# Reworking a minibinder against a PemK/MazF family toxin, one round at a time

The target is a type II toxin-antitoxin system PemK/MazF family toxin from Candidatus Desantisbacteria.

Target sequence: MQYMITFRQGEVIFVPFPFSDQTTAKQRPAVIVSSNEYNSSRADVIIAAITSVVRVIWIGDYRLRDWKEAGLVKPSVAKATLATIDKDMIKRKLGILTQTDLDGLSKSLIKVIEFKRV

Starting binder: QEEGAFEITEQQFENMLVQLFPDGSEDGDGVSLDDVLESLKELYSKSDYRKLKKMFTRVFAQFPKSKKGRIGSSQKPEIRAKLSREFAEMRRRQ

Structure prediction before any mutation:
Amino acid sequence: MQYMITFRQGEVIFVPFPFSDQTTAKQRPAVIVSSNEYNSSRADVIIAAITSVVRVIWIGDYRLRDWKEAGLVKPSVAKATLATIDKDMIKRKLGILTQTDLDGLSKSLIKVIEFKRV
Amino acid sequence: QEEGAFEITEQQFENMLVQLFPDGSEDGDGVSLDDVLESLKELYSKSDYRKLKKMFTRVFAQFPKSKKGRIGSSQKPEIRAKLSREFAEMRRRQ
């Protein structure tokens, strides 16, 4: 184990987001969705993007109930926009989701990524 | 009655600042004190808000403003640095 900083599932972070079609990286909030077992054993984490609330909500979008408690400054949505990032890209921890919001986000993401046999 | 101590750590304050004044030019016309104060009013208690309002007003007064009363987005790093210094000073005096 060579990872010096631990990151936990549900932590809200502030990162330069790399997958936009924009040419310049922008700092924006995200939440670690990878499990604590994943996070403790690897150099990377899996994150979901966080944006401000907008009028259009898509499947996999979860409106954070307790955005203020999570360290965010405005009403926010966690999206099914996922990325795997190196821990070194994480510049700042903003807070952590409440259990209510972690559970809600889990249910939202399952609708997007759960494998089912029909 | 009595002046309450801030519940907010320096780290929590810094986290708020980077979200209010992010690097880049997302603001369009620049940064407005009124918009920032509205956010602070929603985030903090009346007691904390009163202290923060005085501090933010004092710091924003130090920057040149457009005819619309906005501070250019290129000034965000300096705004954050000055606010961070003022907050640290305020906490030390508590």

Every structure and every effect on binding described here is a plausible guess from a structure prediction model, not something measured in a lab.

## Round 1: L43V

What happens if Leu43, on the binder's second helix, is trimmed to valine? The mutation ranks far worse than the starting design, which stays the current lead. Leu43 lies against the target's Trp67 and Val73, a greasy contact between nonpolar side chains. With Val43 the model no longer settles on a trustworthy placement of the binder, so there are no new contacts to compare. Valine is just as nonpolar but shorter, and the likely problem is that it fills this spot less well.

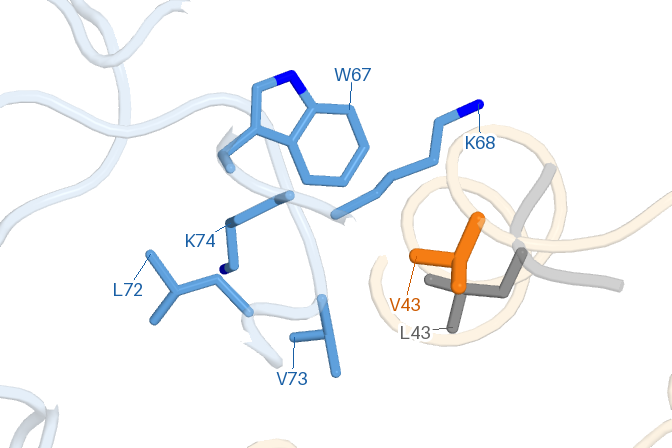
L43V in close-up, with the old side chain in gray, the new one in orange, and target residues including Trp67 and Val73 in blue. Here and below, any dashes link polar atoms that lie close in one sampled model; the text follows the consensus of the predictions, so the two can differ.

## Round 2: M16A

Can the long side chain of Met16, on the first helix, be cut back to alanine? M16A is favored by the calculation and becomes the current lead. Met16 rests on the target's Val73, while Ala16 only grazes it. The design therefore improves while giving up contact, which the listed contacts don't explain. At most, they suggest that methionine's bulk was not needed here.

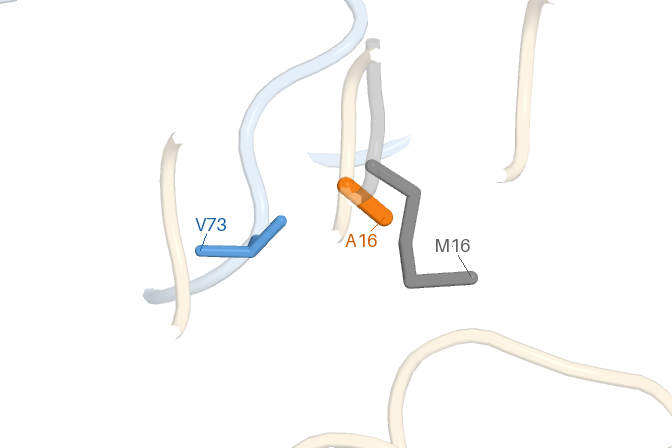
M16A beside the target's Val73.

## Round 3: Q19E

Gln19 and glutamate are nearly the same size, so does swapping one for the other on helix 1 matter? Q19E is predicted to be highly damaging, and the current lead is unchanged. Gln19 sits among the target's Phe14, Val73 and Leu94, and its side chain hydrogen-bonds to the backbone of Gly71. Once Glu19 is in place, the model loses its confident view of the complex. Since the shape hardly changes, the added negative charge is the probable culprit, in a pocket that is largely nonpolar.

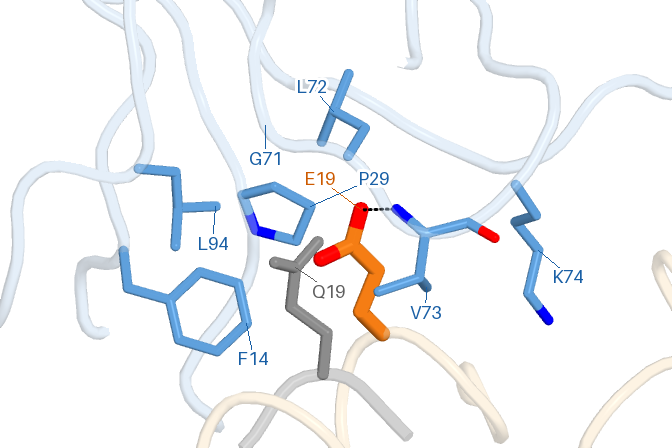
Q19E among target residues including Phe14, Gly71, Val73 and Leu94.

## Round 4: N15T, A16L, S39I and L43M

What do four mutations do together, two on helix 1 (N15T, A16L) and two on helix 2 (S39I, L43M)? The combination is inferior by the score, and by a wide margin, so the current lead carries on. In that lead, Asn15 hydrogen-bonds to Arg92 and to the backbone of Lys93 while resting on Arg92 and Leu94. Ala16 just grazes Val73, Leu43 packs against Val73, and Ser39 has no lasting contact with the target. The variant yields no dependable pose. Threonine lacks asparagine's amide group and may not replace its polar contacts, but four simultaneous changes can't be told apart.

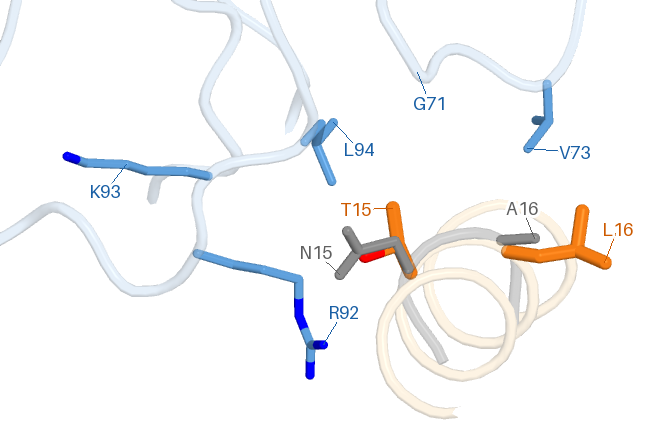
N15T and A16L, laid onto the earlier design's pose, near the target's Val73, Arg92 and Leu94.

## Round 5: E14K, Q19A, E26P and L43F

How does the binder respond to E14K and Q19A on helix 1, E26P in the loop after it, and L43F on helix 2? This set is strongly disfavored by the calculation, and the current lead holds. Glu14 lightly touches the target's Arg92, and Glu26 forms salt bridges with Lys26 and Arg28. Gln19 keeps its nonpolar neighbors and its hydrogen bond to Gly71's backbone, and Leu43 still leans on Val73. None of this can be traced in the variant, whose placement is uncertain. Two mutations remove negative charge facing a positively charged stretch of the target, which plausibly hurts, though the round cannot single them out.

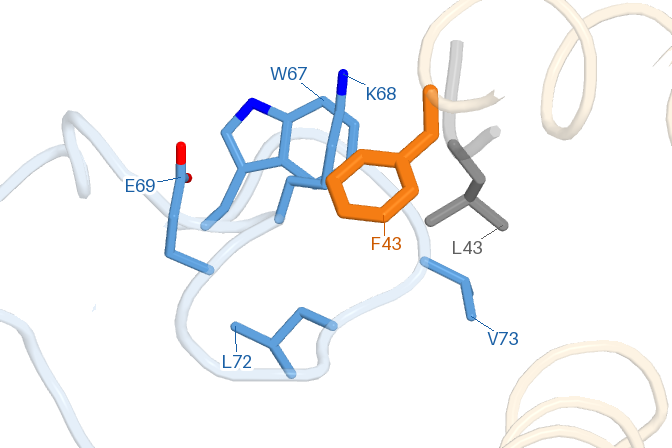
L43F, laid onto the earlier design's pose, near the target's Trp67 and Val73.

## Round 6: K82R

Does it matter which positively charged residue occupies position 82, on the fourth helix? K82R is predicted to be neutral, so the current lead is kept. Neither Lys82 nor Arg82 makes a steady contact with the target. A swap that preserves the charge, away from the interface, would be expected to change little.

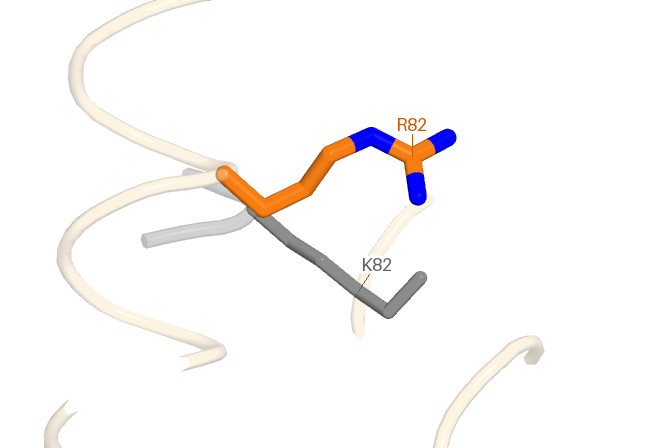
K82R on the binder's fourth helix, with no target residue close enough to draw.

## Round 7: E42D and D48S

Can Glu42 on helix 2 be shortened to aspartate while Asp48 on helix 3 becomes serine? The pair is predicted to be tolerated, ranking about level with the current lead, which stays in place. Glu42 packs against the target's Trp67, and its backbone hydrogen-bonds to Lys68. Asp42 loses the Trp67 contact but keeps the backbone bond, while position 48 touches nothing steadily in either version. The surviving bond doesn't rely on the side chain, which may be why a shorter one costs so little.

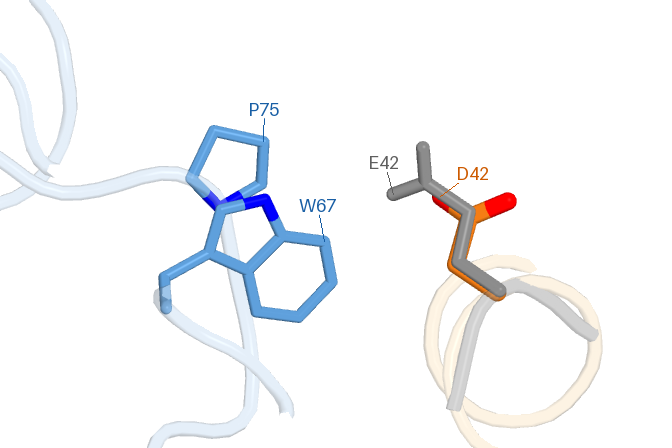
E42D near the target's Trp67 and Pro75.

## Round 8: E2D, E14D, S39I and E42G

What if two glutamates shrink to aspartate (E2D near the start of the chain, E14D on helix 1) while helix 2 takes S39I and E42G? The four together rank far better, and the result is the new current lead. Ser39 had no steady partner, whereas Ile39 packs on the target's Val73. Gly42 gives up the Trp67 contact but retains the backbone hydrogen bond to Lys68. Asp14 brushes Arg92 much as Glu14 did, residue 2 stays clear of the target, and the binder's Leu20 loses its packing on Val73. The new nonpolar contact from Ile39 is a reasonable candidate for the gain, but no round tests it alone.

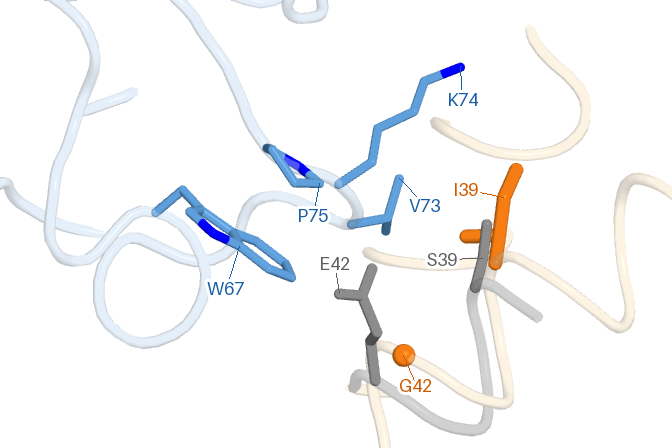
E42G and S39I near the target's Trp67 and Val73.

## Round 9: N15F

Would a large aromatic ring do well in place of Asn15 on helix 1? N15F is predicted to be severely deleterious, and the current lead remains. Asn15 hydrogen-bonds to the target's Arg92 and packs on Arg92 and Leu94. Phe15 leaves the model without a pose it trusts. Phenylalanine can't supply the side-chain hydrogen bond and is much bulkier, and either difference could be to blame.

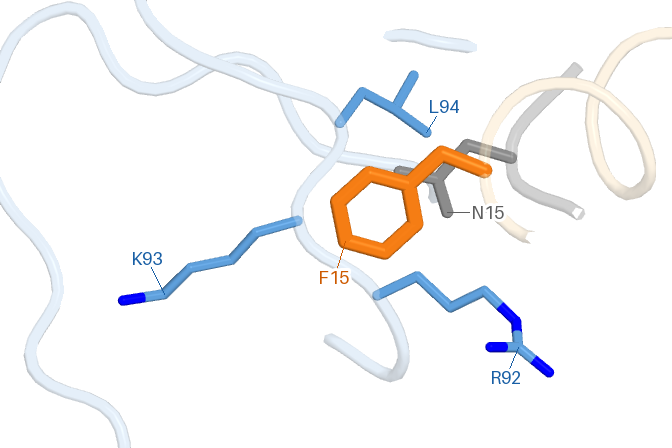
N15F beside the target's Arg92, Lys93 and Leu94.

## Round 10: P22L and E26Q

Can the loop after helix 1 take leucine at position 22 and an uncharged glutamine at position 26? The pair ranks worse, so the current lead is not replaced. Pro22 only skims the target's Phe14 and Gln27, and Leu22 packs properly on Phe14. Against that, Glu26 rests on Lys26 while Gln26 finds no steady partner, and the binder's Gln19 loses its own contact with Phe14. Giving up a negative charge beside a lysine is a likely cost, though P22L may share the blame.

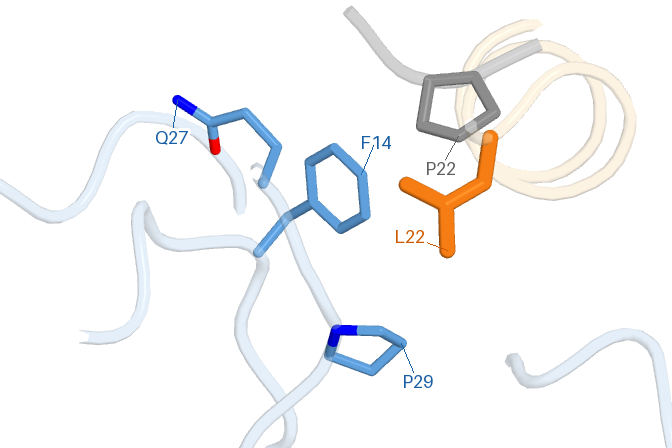
P22L near the target's Phe14 and Gln27.

## Round 11: D14Q, N15F, V18D and Q19A

What becomes of helix 1 when four of its residues change at once, through D14Q, N15F, V18D and Q19A? The set is far inferior by the score, and the current lead survives. Asp14 brushes Arg92, Asn15 bonds to it, and Val18 packs on Phe14 and Arg92. Gln19 nestles among Phe14, Val73 and Leu94 and hydrogen-bonds to the backbone of Gly71 and Val73. The variant has no reliable pose. N15F already did great harm alone in Round 9, so this outcome says little about the other three.

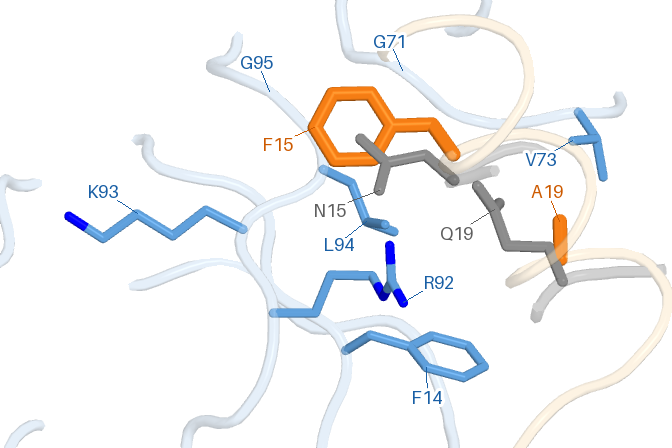
N15F and Q19A, laid onto the earlier design's pose, near target residues including Phe14, Val73, Arg92 and Leu94.

## Round 12: G72E and K76F

Do mutations away from the target matter, such as G72E in a loop and K76F on helix 4? Together they are predicted to be advantageous, and they enter the current lead. Neither position touches the target steadily before or after. The one recorded gain lies elsewhere, a backbone-to-backbone hydrogen bond between the binder's Asp23 and the target's Gln27. How such distant changes would bring that about is not clear from the contacts, nor is which of the two matters.

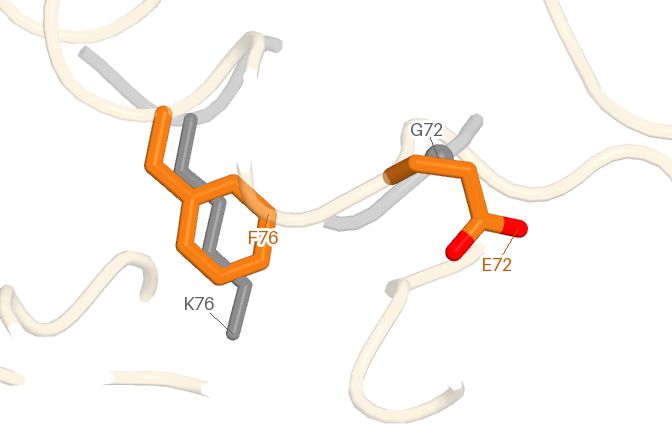
G72E and K76F on the binder, with no target residue close enough to draw.

## Round 13: S25E

Could a glutamate at loop position 25 make more of the target's nearby Lys26? S25E is disfavored by the calculation, and the current lead stands. Ser25 only grazes Lys26, while Glu25 packs on it and forms a salt bridge. On paper that is a gain, so the contacts don't account for the poorer ranking. An added salt bridge is evidently no guarantee of a better prediction.

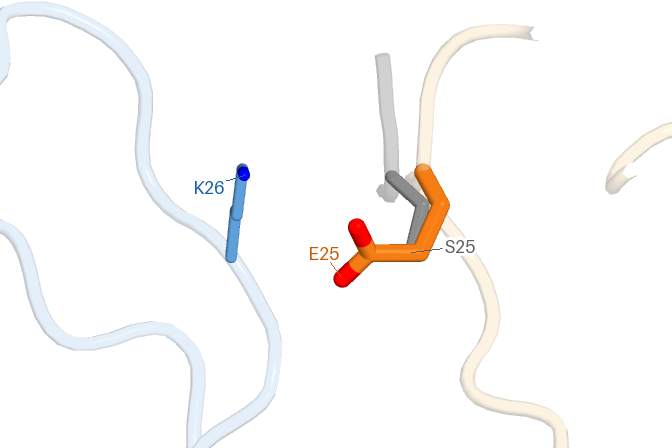
S25E beside the target's Lys26.

## Round 14: N15I

Is a mid-sized nonpolar residue acceptable at position 15? N15I ranks worse, and the current lead is retained. Asn15 packs on the target's Leu94 and hydrogen-bonds to Arg92. Ile15 keeps the first contact and loses the second. Isoleucine's side chain can't form hydrogen bonds, so the missing polar contact is the natural suspect.

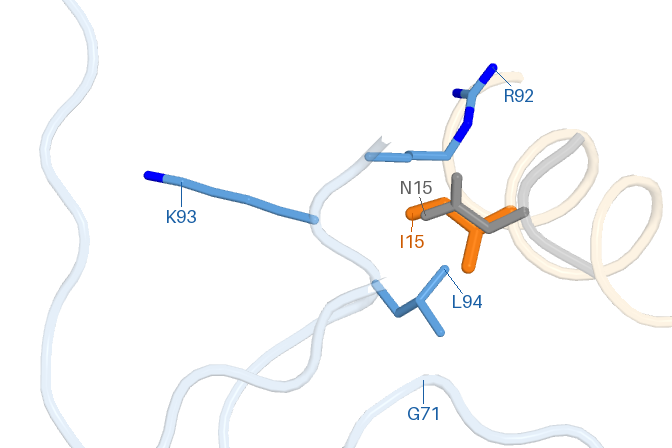
N15I near the target's Arg92 and Leu94.

## Round 15: Q19L

With so many nonpolar neighbors, might position 19 prefer leucine? Q19L is predicted to be strongly damaging, and the current lead persists. Leu19 keeps the packing on Phe14, Val73 and Leu94 and even adds Leu72. What disappears is Gln19's side-chain hydrogen bonding to the backbone of Gly71 and Val73. Extra greasy contact apparently doesn't make up for that loss.

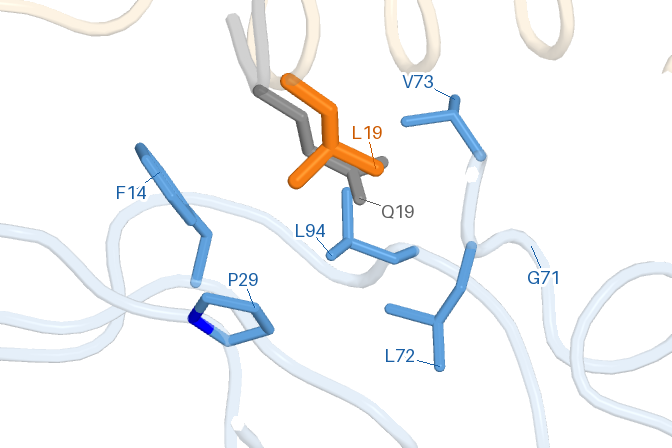
Q19L among target residues including Phe14, Gly71, Leu72, Val73 and Leu94.

## Round 16: E10Q and L43I

What if Glu10 on helix 1 loses its charge while Leu43 becomes its branched relative, isoleucine? The pair makes no real difference to the ranking, so the current lead is not displaced. Position 10 has no steady contact in either version. Leu43 packs on the target's Val73, and Ile43 does the same while also reaching Trp67. Isoleucine matches leucine in size and greasiness, which probably explains why it is accepted.

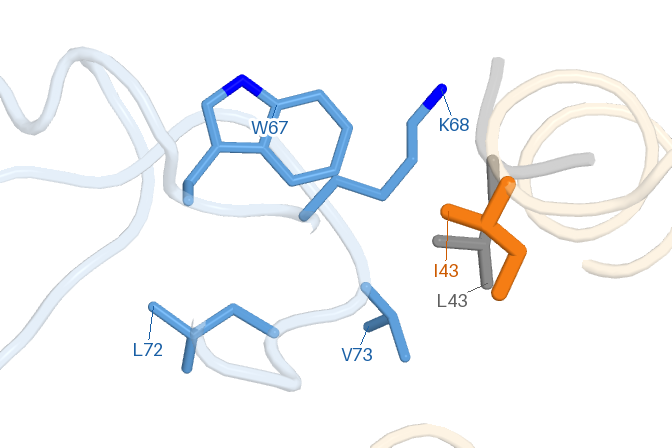
L43I near the target's Trp67 and Val73.

## The final design

The best design overall is the lead set in Round 12. It carries M16A, E2D, E14D, S39I, E42G, G72E and K76F, ranks far better than the starting binder, and has a confidently predicted interface.

Final binder: QDEGAFEITEQQFDNALVQLFPDGSEDGDGVSLDDVLEILKGLYSKSDYRKLKKMFTRVFAQFPKSKKGRIESSQFPEIRAKLSREFAEMRRRQ

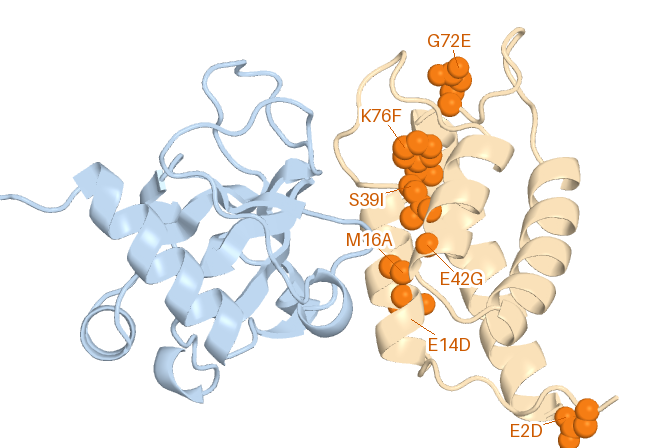
The whole final complex, with the target in pale blue, the binder in pale orange, and the side chains that differ from the start as orange spheres.

## What this target wants from a binder

The predictions favor a first helix that combines polar and nonpolar contacts. Position 19 is the most demanding: glutamine lies among Phe14, Val73 and Leu94 while bonding to the backbone of Gly71 and Val73. A charged glutamate and a greasy leucine each fail badly there, so the side chain should be both neutral and able to hydrogen-bond. Position 15 favors asparagine, which bonds to Arg92 and packs on Leu94. Isoleucine is worse and phenylalanine much worse. Valine at 18 packs on Phe14 and Arg92, and its only replacement, aspartate, was tried within a failed group. At 16, small alanine is preferred to methionine.

On the second helix, position 43 needs a nonpolar side chain of sufficient size against Val73. Leucine suits it and isoleucine appears equivalent, while valine falls short. Methionine and phenylalanine appeared only in failed groups, so they remain unsettled. Isoleucine at 39 adds packing on Val73 in the final design, but it has featured in both a winning and a losing group, so its own value is unproven. The side chain at 42 seems dispensable.

In the loop, Pro22 and Asp23 meet Phe14, Lys26 and Gln27. Keeping glutamate at 26, opposite Lys26, looks sensible, though its neutral replacement was tested only alongside P22L. Adding another glutamate at 25 is not favored, despite the salt bridge it gains.

The things to avoid, then, are charge at position 19, purely greasy replacements at 15 or 19, and an undersized residue at 43. Contact counting alone is a poor guide: M16A improves the ranking with less contact, and Q19L ruins it with more packing.